# Mutational analysis of a minibinder against ABRACL

The target was the Costars family protein ABRACL.

Target sequence: MNVDHEVKLLVEEIHRLGTRAGDGKLSVKFGVLFADDKCANLFEALVGTLKAAKRRKVVDYQGELLLQGVHDNVDIILLQD

Starting binder sequence: QKLSKKEILEIMDELLEKIAKIKEENGIKTAKEFRKLLKMPIVRSLVESVVSIYELEEYRKLLAKYFSEEKLELIREIVEVYENQ

Folding the sequences together gives this model.
Amino acid sequence: MNVDHEVKLLVEEIHRLGTRAGDGKLSVKFGVLFADDKCANLFEALVGTLKAAKRRKVVDYQGELLLQGVHDNVDIILLQD
Amino acid sequence: QKLSKKEILEIMDELLEKIAKIKEENGIKTAKEFRKLLKMPIVRSLVESVVSIYELEEYRKLLAKYFSEEKLELIREIVEVYENQ
Repeated sequence: MNVDHEVKLLVEEIHRLGTRAGDGKLSVKFGVLFADDKCANLFEALVGTLKAAKRRKVVDYQGELLLQGVHDNVDIILLQD
Repeated sequence: QKLSKKEILEIMDELLEKIAKIKEENGIKTAKEFRKLLKMPIVRSLVESVVSIYELEEYRKLLAKYFSEEKLELIREIVEVYENQ
């Protein structure tokens, strides 16, 4: 799958599942993305797509490691539409 | 959010136990058979977690220091299957 396409799909899903934070930025919990049935079918490697998006400054989140069940409450913040 | 060394070892132990159990329950004996299991979201989740830990050099060294060769062989098999190598 093309990484550019996967990052674009990720942005669309963050718009669908996210909520506005106090600073006006759209965000979604890692656990919400991970548990979502549509995301499970769209992304072969959700964490890989998130890492690519972070490198491209499309999203931001704290830390180097996103583990299901451990980091479910980490906020994925959308930086670019 | 930063996990202690003890926590990383415990989490990896749990991940490996779950993957080994799934392989046994499904009669998985080859890498090709294992790769087919990656179509299941729950299996993909477990495998992705193992790979995410193992790809960080700090944790790779920690695991090499404390895990048995049997566990290390399982980790390498998981990484190979995930990366299609």

All structures were predicted, and all changes in binding were computed from them rather than measured.

## 1. Mutant S49N

S49, in helix 3 of the binder, only grazed the target loop residues L67 and Q68. Replacing it with asparagine gave a predicted gain over the starting design, and the mutation was kept. N49 lay against both residues and hydrogen-bonded to the backbone of target Q68. Binder S45 and E48 also gained hydrogen bonds to Q68, although E48 lost its contact with target A45. The longer side chain probably reached a loop that serine could barely engage.

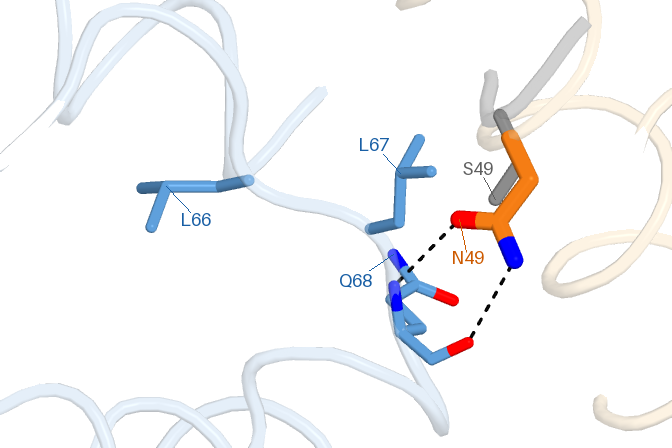
Binder mutation S49N beside target L66, L67 and Q68, with the old side chain in gray, the new one in orange and target residues in blue. Here and below, any dashes link polar atoms that lie close in one sampled model; only those that persist from model to model count as bonds in the text.

## 2. Mutant Y82W

Binder Y82, in helix 5, made marginal contact with target A45. With tryptophan in its place, the mutant scored above the best design so far and was carried forward. W82 rested on A45, and binder E48 gained contacts with target A45 and V47, while binder R44 lost a hydrogen bond to the backbone of target E44. An aromatic ring without tyrosine's hydroxyl may have better suited the small, nonpolar alanine.

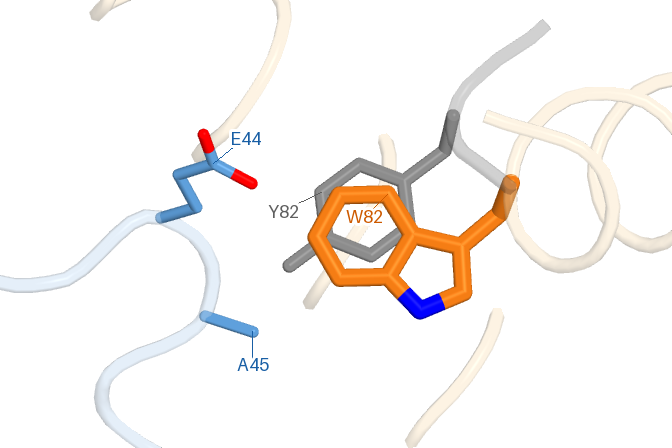
Binder mutation Y82W beside target E44 and A45.

## 3. Mutant N49L

Binder N49, which contacted target L67 and Q68 and hydrogen-bonded to the Q68 backbone, was changed to leucine. The predicted effect was strongly negative, so asparagine stayed. The mutant could not be placed reliably on the target, leaving its contacts unknown. Leucine is close to asparagine in size, but its branched hydrocarbon end may have fitted poorly against the loop while offering nothing to replace the hydrogen bond.

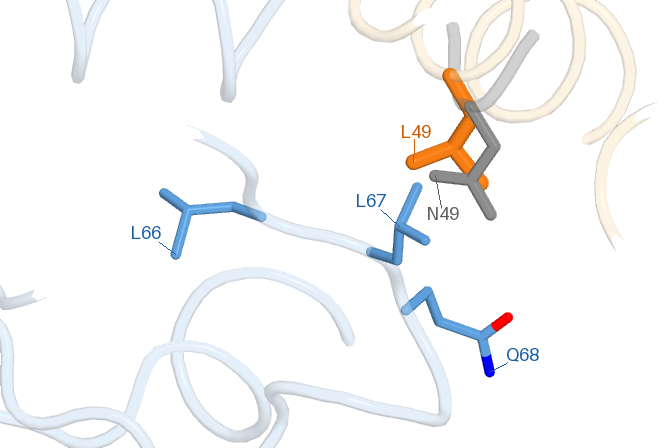
Binder mutation N49L beside target L66, L67 and Q68.

## 4. Mutant S45G

In binder helix 3, S45 lay against target F34 and hydrogen-bonded to target Q68. Its mutation to glycine was expected to help binding and was adopted. G45 only brushed those two residues, but binder P41 now met target A40. Glycine usually destabilizes a helix, yet removing the side chain may have let this one settle more favorably on the target.

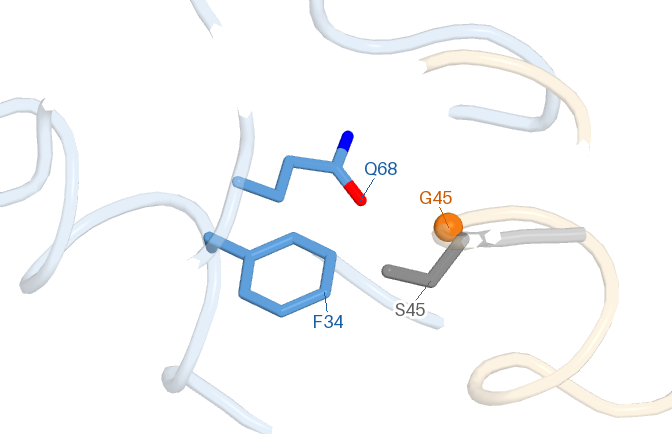
Binder mutation S45G beside target F34 and Q68.

## 5. Mutant G45S/L56N

Binder G45, lightly touching target F34 and Q68, was returned to serine, and the binder loop residue L56, lightly touching target E64 and L65, became asparagine. The pair produced a large predicted loss and was discarded. S45 recovered its hydrogen bond to Q68, N56 grazed only E64, and binder P41 parted from target A40. Mutant 4 suggested that serine contributed to the loss despite its hydrogen bond; the share due to L56N was not isolated.

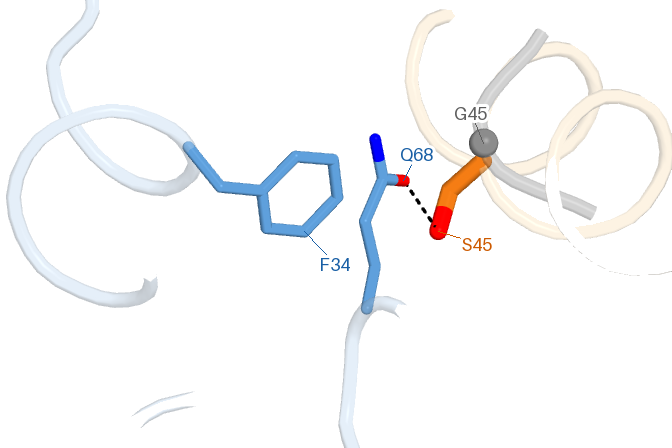
Binder mutation G45S beside target F34 and Q68.

## 6. Mutant W82Y

Binder W82, which rested on target A45, was reverted to tyrosine. This mutant scored far below the best design so far, and tryptophan was retained. Y82 still lay against A45, so the contacts did not explain the drop. Its direction agreed with mutant 2, possibly reflecting the cost of bringing a hydroxyl to this patch.

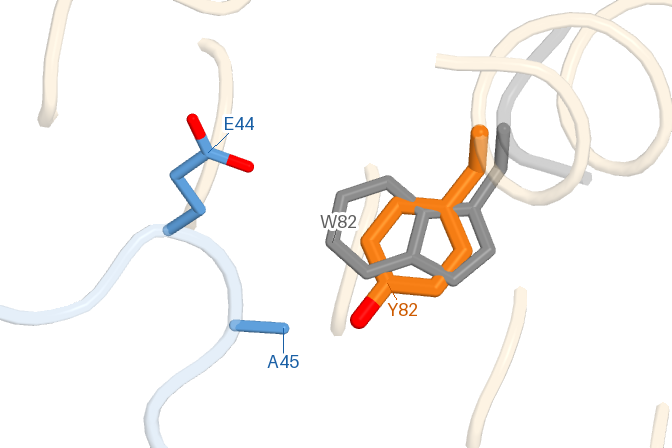
Binder mutation W82Y beside target E44 and A45.

## 7. Mutant I53L

I53, in binder helix 3, sat against target L67 and was exchanged for its isomer, leucine. A large predicted loss followed, and the mutation was dropped. L53 also contacted L67, so no missing contact accounted for the result. Isoleucine branches closer to the backbone than leucine does, and that shape may have matched the target loop more closely.

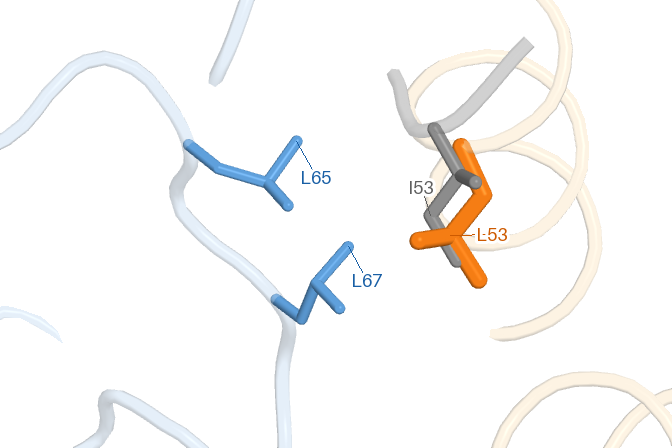
Binder mutation I53L beside target L65 and L67.

## 8. Mutant I11M

Binder I11 reached target L67 from helix 1. Methionine at this position was expected to hurt binding severely and was not kept. M11 nevertheless contacted both L67 and target V70, and binder Q1 gained a backbone hydrogen bond with target H71. These added contacts left the loss unexplained, although ordering a flexible methionine may have carried a cost.

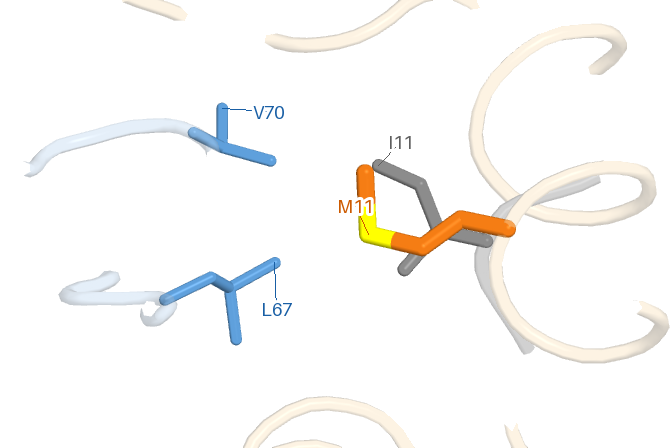
Binder mutation I11M beside target L67 and V70.

## 9. Mutant Q1S/Q85H

The binder's terminal residues, Q1 and Q85, had no persistent contact with the target and were changed to serine and histidine, respectively. The predicted effect was positive, and both mutations were carried forward. S1 remained unengaged, while H85 just reached target E44. So faint a contact offered little explanation, and the gain could not be assigned to either mutation alone.

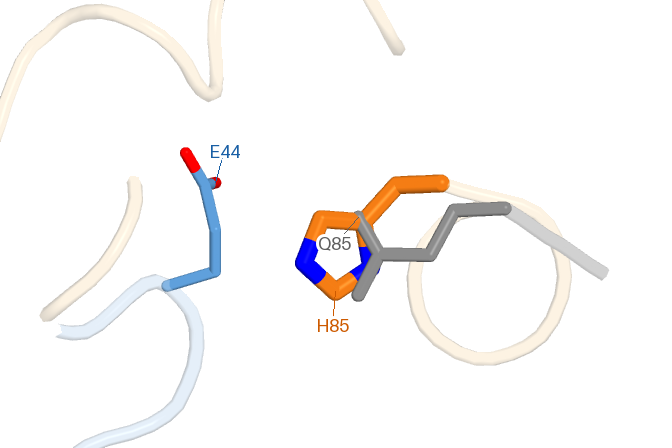
Binder mutation Q85H beside target E44.

## 10. Mutant R44T/E48Q

Two charged residues in binder helix 3 were made neutral by R44T and E48Q. R44 had hydrogen-bonded to the backbone of target A40 and leaned on target E44. E48 had contacted target A45 and V47, with hydrogen bonds to target Q68 and to the target backbone at V47 and G48.

The mutant scored far below the best design so far and was set aside. T44 held no lasting contact, and Q48 merely skimmed target F34 and the stretch from E44 to V47. Binder I11 and P41 also lost their respective contacts with target L67 and A40. Together, the mutations appeared to remove polar anchors that seated the wider interface.

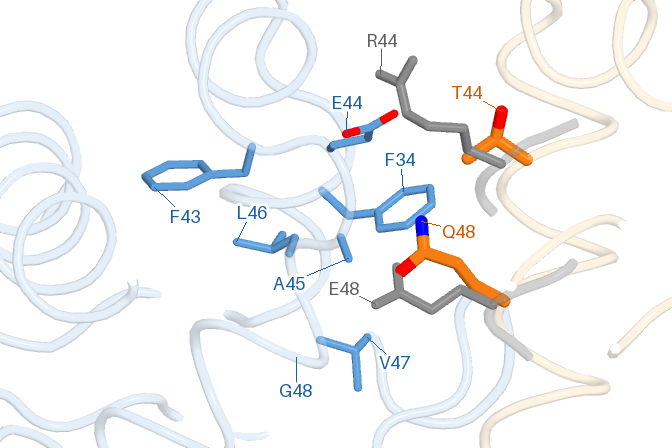
Binder mutations E48Q and R44T beside target F34, F43, E44, A45, L46, V47 and G48.

## 11. Mutant S52G/I53M

Binder S52, which loosely bordered target V47, K51, L65, L66 and L67, became glycine. Its helix 3 neighbor I53, which sat against target L65 and L67, became methionine. The predicted loss was large, and neither mutation was retained. G52 grazed only L65, M53 kept only L67, and binder L3 and I11 came away from target V70 and L67, respectively. A less stable helix, a poorer hydrophobic fit or both could have been responsible.

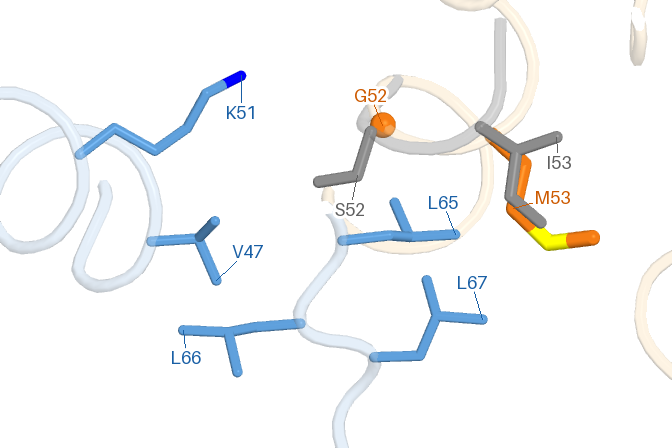
Binder mutations I53M and S52G beside target V47, K51, L65, L66 and L67.

## 12. Mutant W82F

Phenylalanine replaced binder W82, the partner of target A45. Predicted binding was essentially unchanged, and the best design so far kept its tryptophan. F82 preserved the A45 contact, and binder E48 gained a hydrogen bond to the backbone of target L46. Because phenylalanine is tyrosine without the hydroxyl, this pointed to that group, more than ring size, as tyrosine's likely drawback.

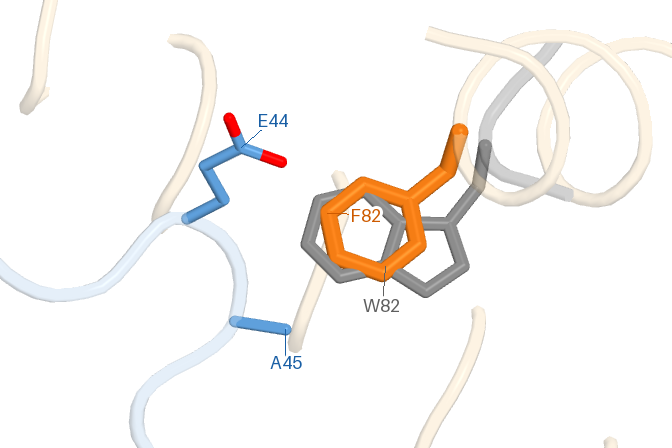
Binder mutation W82F beside target E44 and A45.

## 13. Mutant E48H

Binder E48, which contacted target A45 and V47 and hydrogen-bonded to target V47, G48 and Q68, was mutated to histidine. The change was expected to hurt binding greatly and was rejected. H48 lay against target F34 and V47 and bonded instead to the backbone of target L66, while binder P41 and R44 both lost their interactions with target A40. An imidazole ring probably could not reproduce the way a carboxylate accepts hydrogen bonds from adjacent backbone amides.

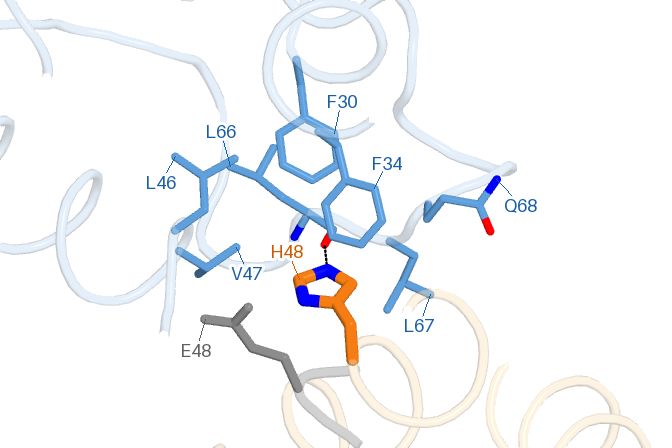
Binder mutation E48H beside target F30, F34, L46, V47, L66, L67 and Q68.

## 14. Mutant E55Q/W82Y

E55, in binder helix 3, formed a salt bridge with target K51, and binder W82 rested on target A45. Combining E55Q with W82Y had a strongly negative predicted effect, so neither was adopted. Q55 and Y82 kept only glancing contact with those partners, and binder E48 lost its hydrogen bond to the backbone of target G48. Removing the charge pair may have contributed, but W82Y alone had already produced a large predicted loss.

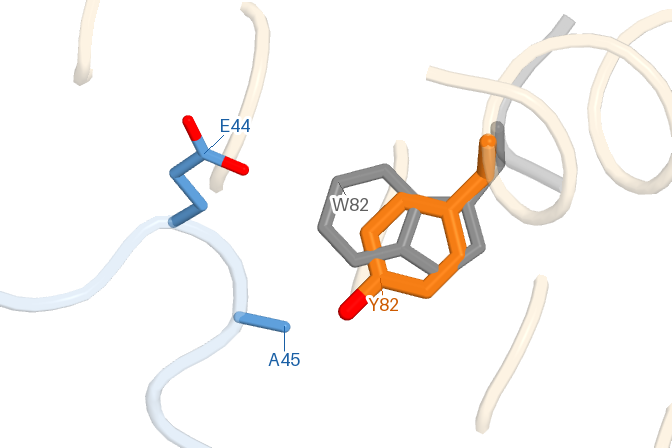
Binder mutation W82Y shown with target E44 and A45.

## 15. Mutant I11Y/N49M

Binder I11, which touched target L67, became tyrosine. Binder N49, which touched target L67 and Q68 and bonded to the Q68 backbone, became methionine. The mutant scored about level with the best design so far and did not replace it.

Y11 contacted target L67 and V70 and now supplied a hydrogen bond to the Q68 backbone, while M49 lay across target F34, L67 and Q68. Binder R44 and E48 gained hydrogen bonds to the target backbone at E44 and L46, respectively. Tyrosine may have taken over asparagine's polar role, allowing a nonpolar residue at binder position 49, but neither mutation was examined alone.

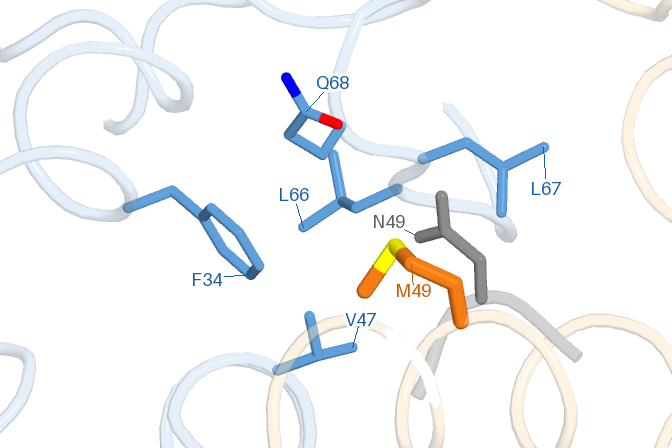
Binder mutation N49M beside target F34, V47, L66, L67 and Q68.

## 16. Mutant I53L/H85N

Binder I53, seated against target L65 and L67, was changed to leucine, and binder H85, which brushed target E44, to asparagine. The result was a large predicted loss, and both mutations were discarded. L53 retained only L67, N85 had no stable partner, and binder L3 lost contact with target V70. Given mutant 7, the altered shape at binder position 53 could have sufficed, so the role of H85 remained uncertain.

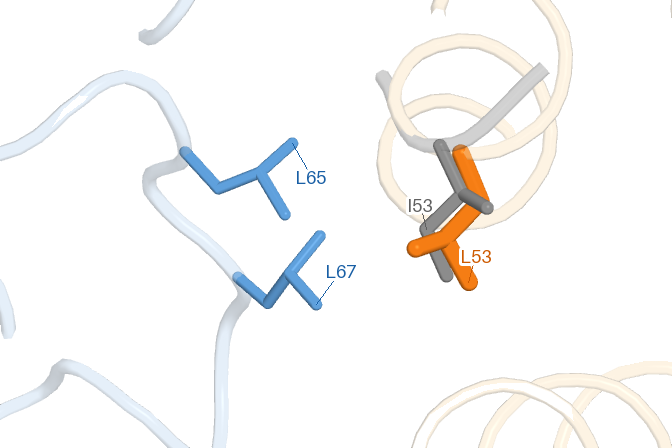
Binder mutation I53L beside target L65 and L67.

## 17. Mutant E48Q

Binder E48, with its contacts to target A45 and V47 and hydrogen bonds to target V47, G48 and Q68, was changed to glutamine on its own. This mutant scored below the best design so far, and glutamate was retained. Q48 touched A45 and bonded to the target backbone at L46 and V47, but lacked the bonds to G48 and Q68. The neutral amide appeared to be only a partial substitute for the carboxylate. The predicted loss was smaller than in mutant 10, suggesting that R44T had added to the damage there.

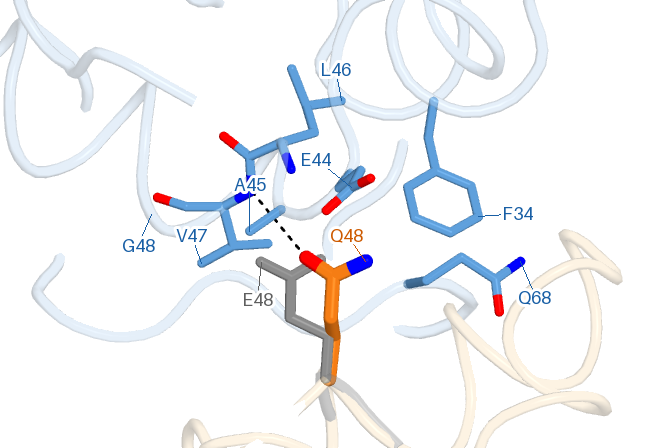
Binder mutation E48Q beside target F34, E44, A45, L46, V47, G48 and Q68.

## Final design and predicted preferences of the target

Best binder sequence overall: SKLSKKEILEIMDELLEKIAKIKEENGIKTAKEFRKLLKMPIVRGLVENVVSIYELEEYRKLLAKYFSEEKLELIREIVEVWENH

This design, mutant 9, carried Q1S, S45G, S49N, Y82W and Q85H. It scored far above the starting design, and its interface was predicted with confidence.

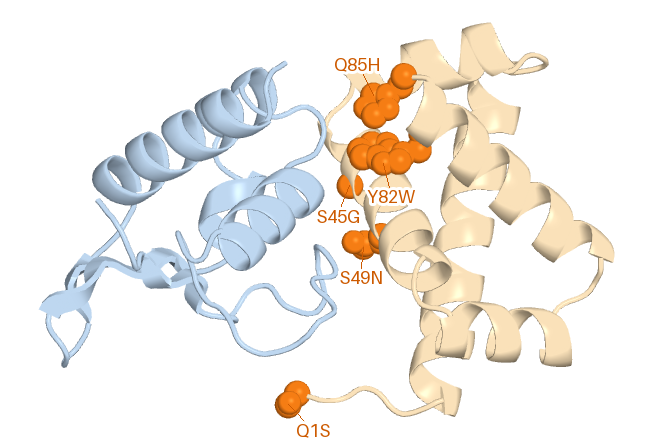
The final complex, with the target in pale blue, the binder in pale orange and side chains that differ from the start as orange spheres.

The predictions favored an interface carried mainly by binder helix 3, with polar side chains that engaged the target backbone. Glutamate at binder position 48, bonded to target V47, G48 and Q68, was preferred to glutamine and especially to histidine. Arginine at binder position 44 appeared to provide a second anchor at target A40. Glycine was preferred to serine at binder position 45, and asparagine at 49 suited the backbone of target Q68. Leucine there was strongly disfavored, whereas methionine was tolerated in the company of I11Y. Binder E55 paired with target K51, although the value of that charge was not isolated.

Around these polar contacts, the predictions favored particular hydrophobic shapes. Binder I11 and I53 met target L67, with I53 also reaching L65, while binder L3, P41 and L56 lay against target V70, A40 and E64, respectively. Target A45 was best served by tryptophan or phenylalanine at binder position 82. The predictions argued against tyrosine at that position, leucine at binder position 53 and methionine at 11, each of which brought a large predicted loss even when contacts were preserved or added.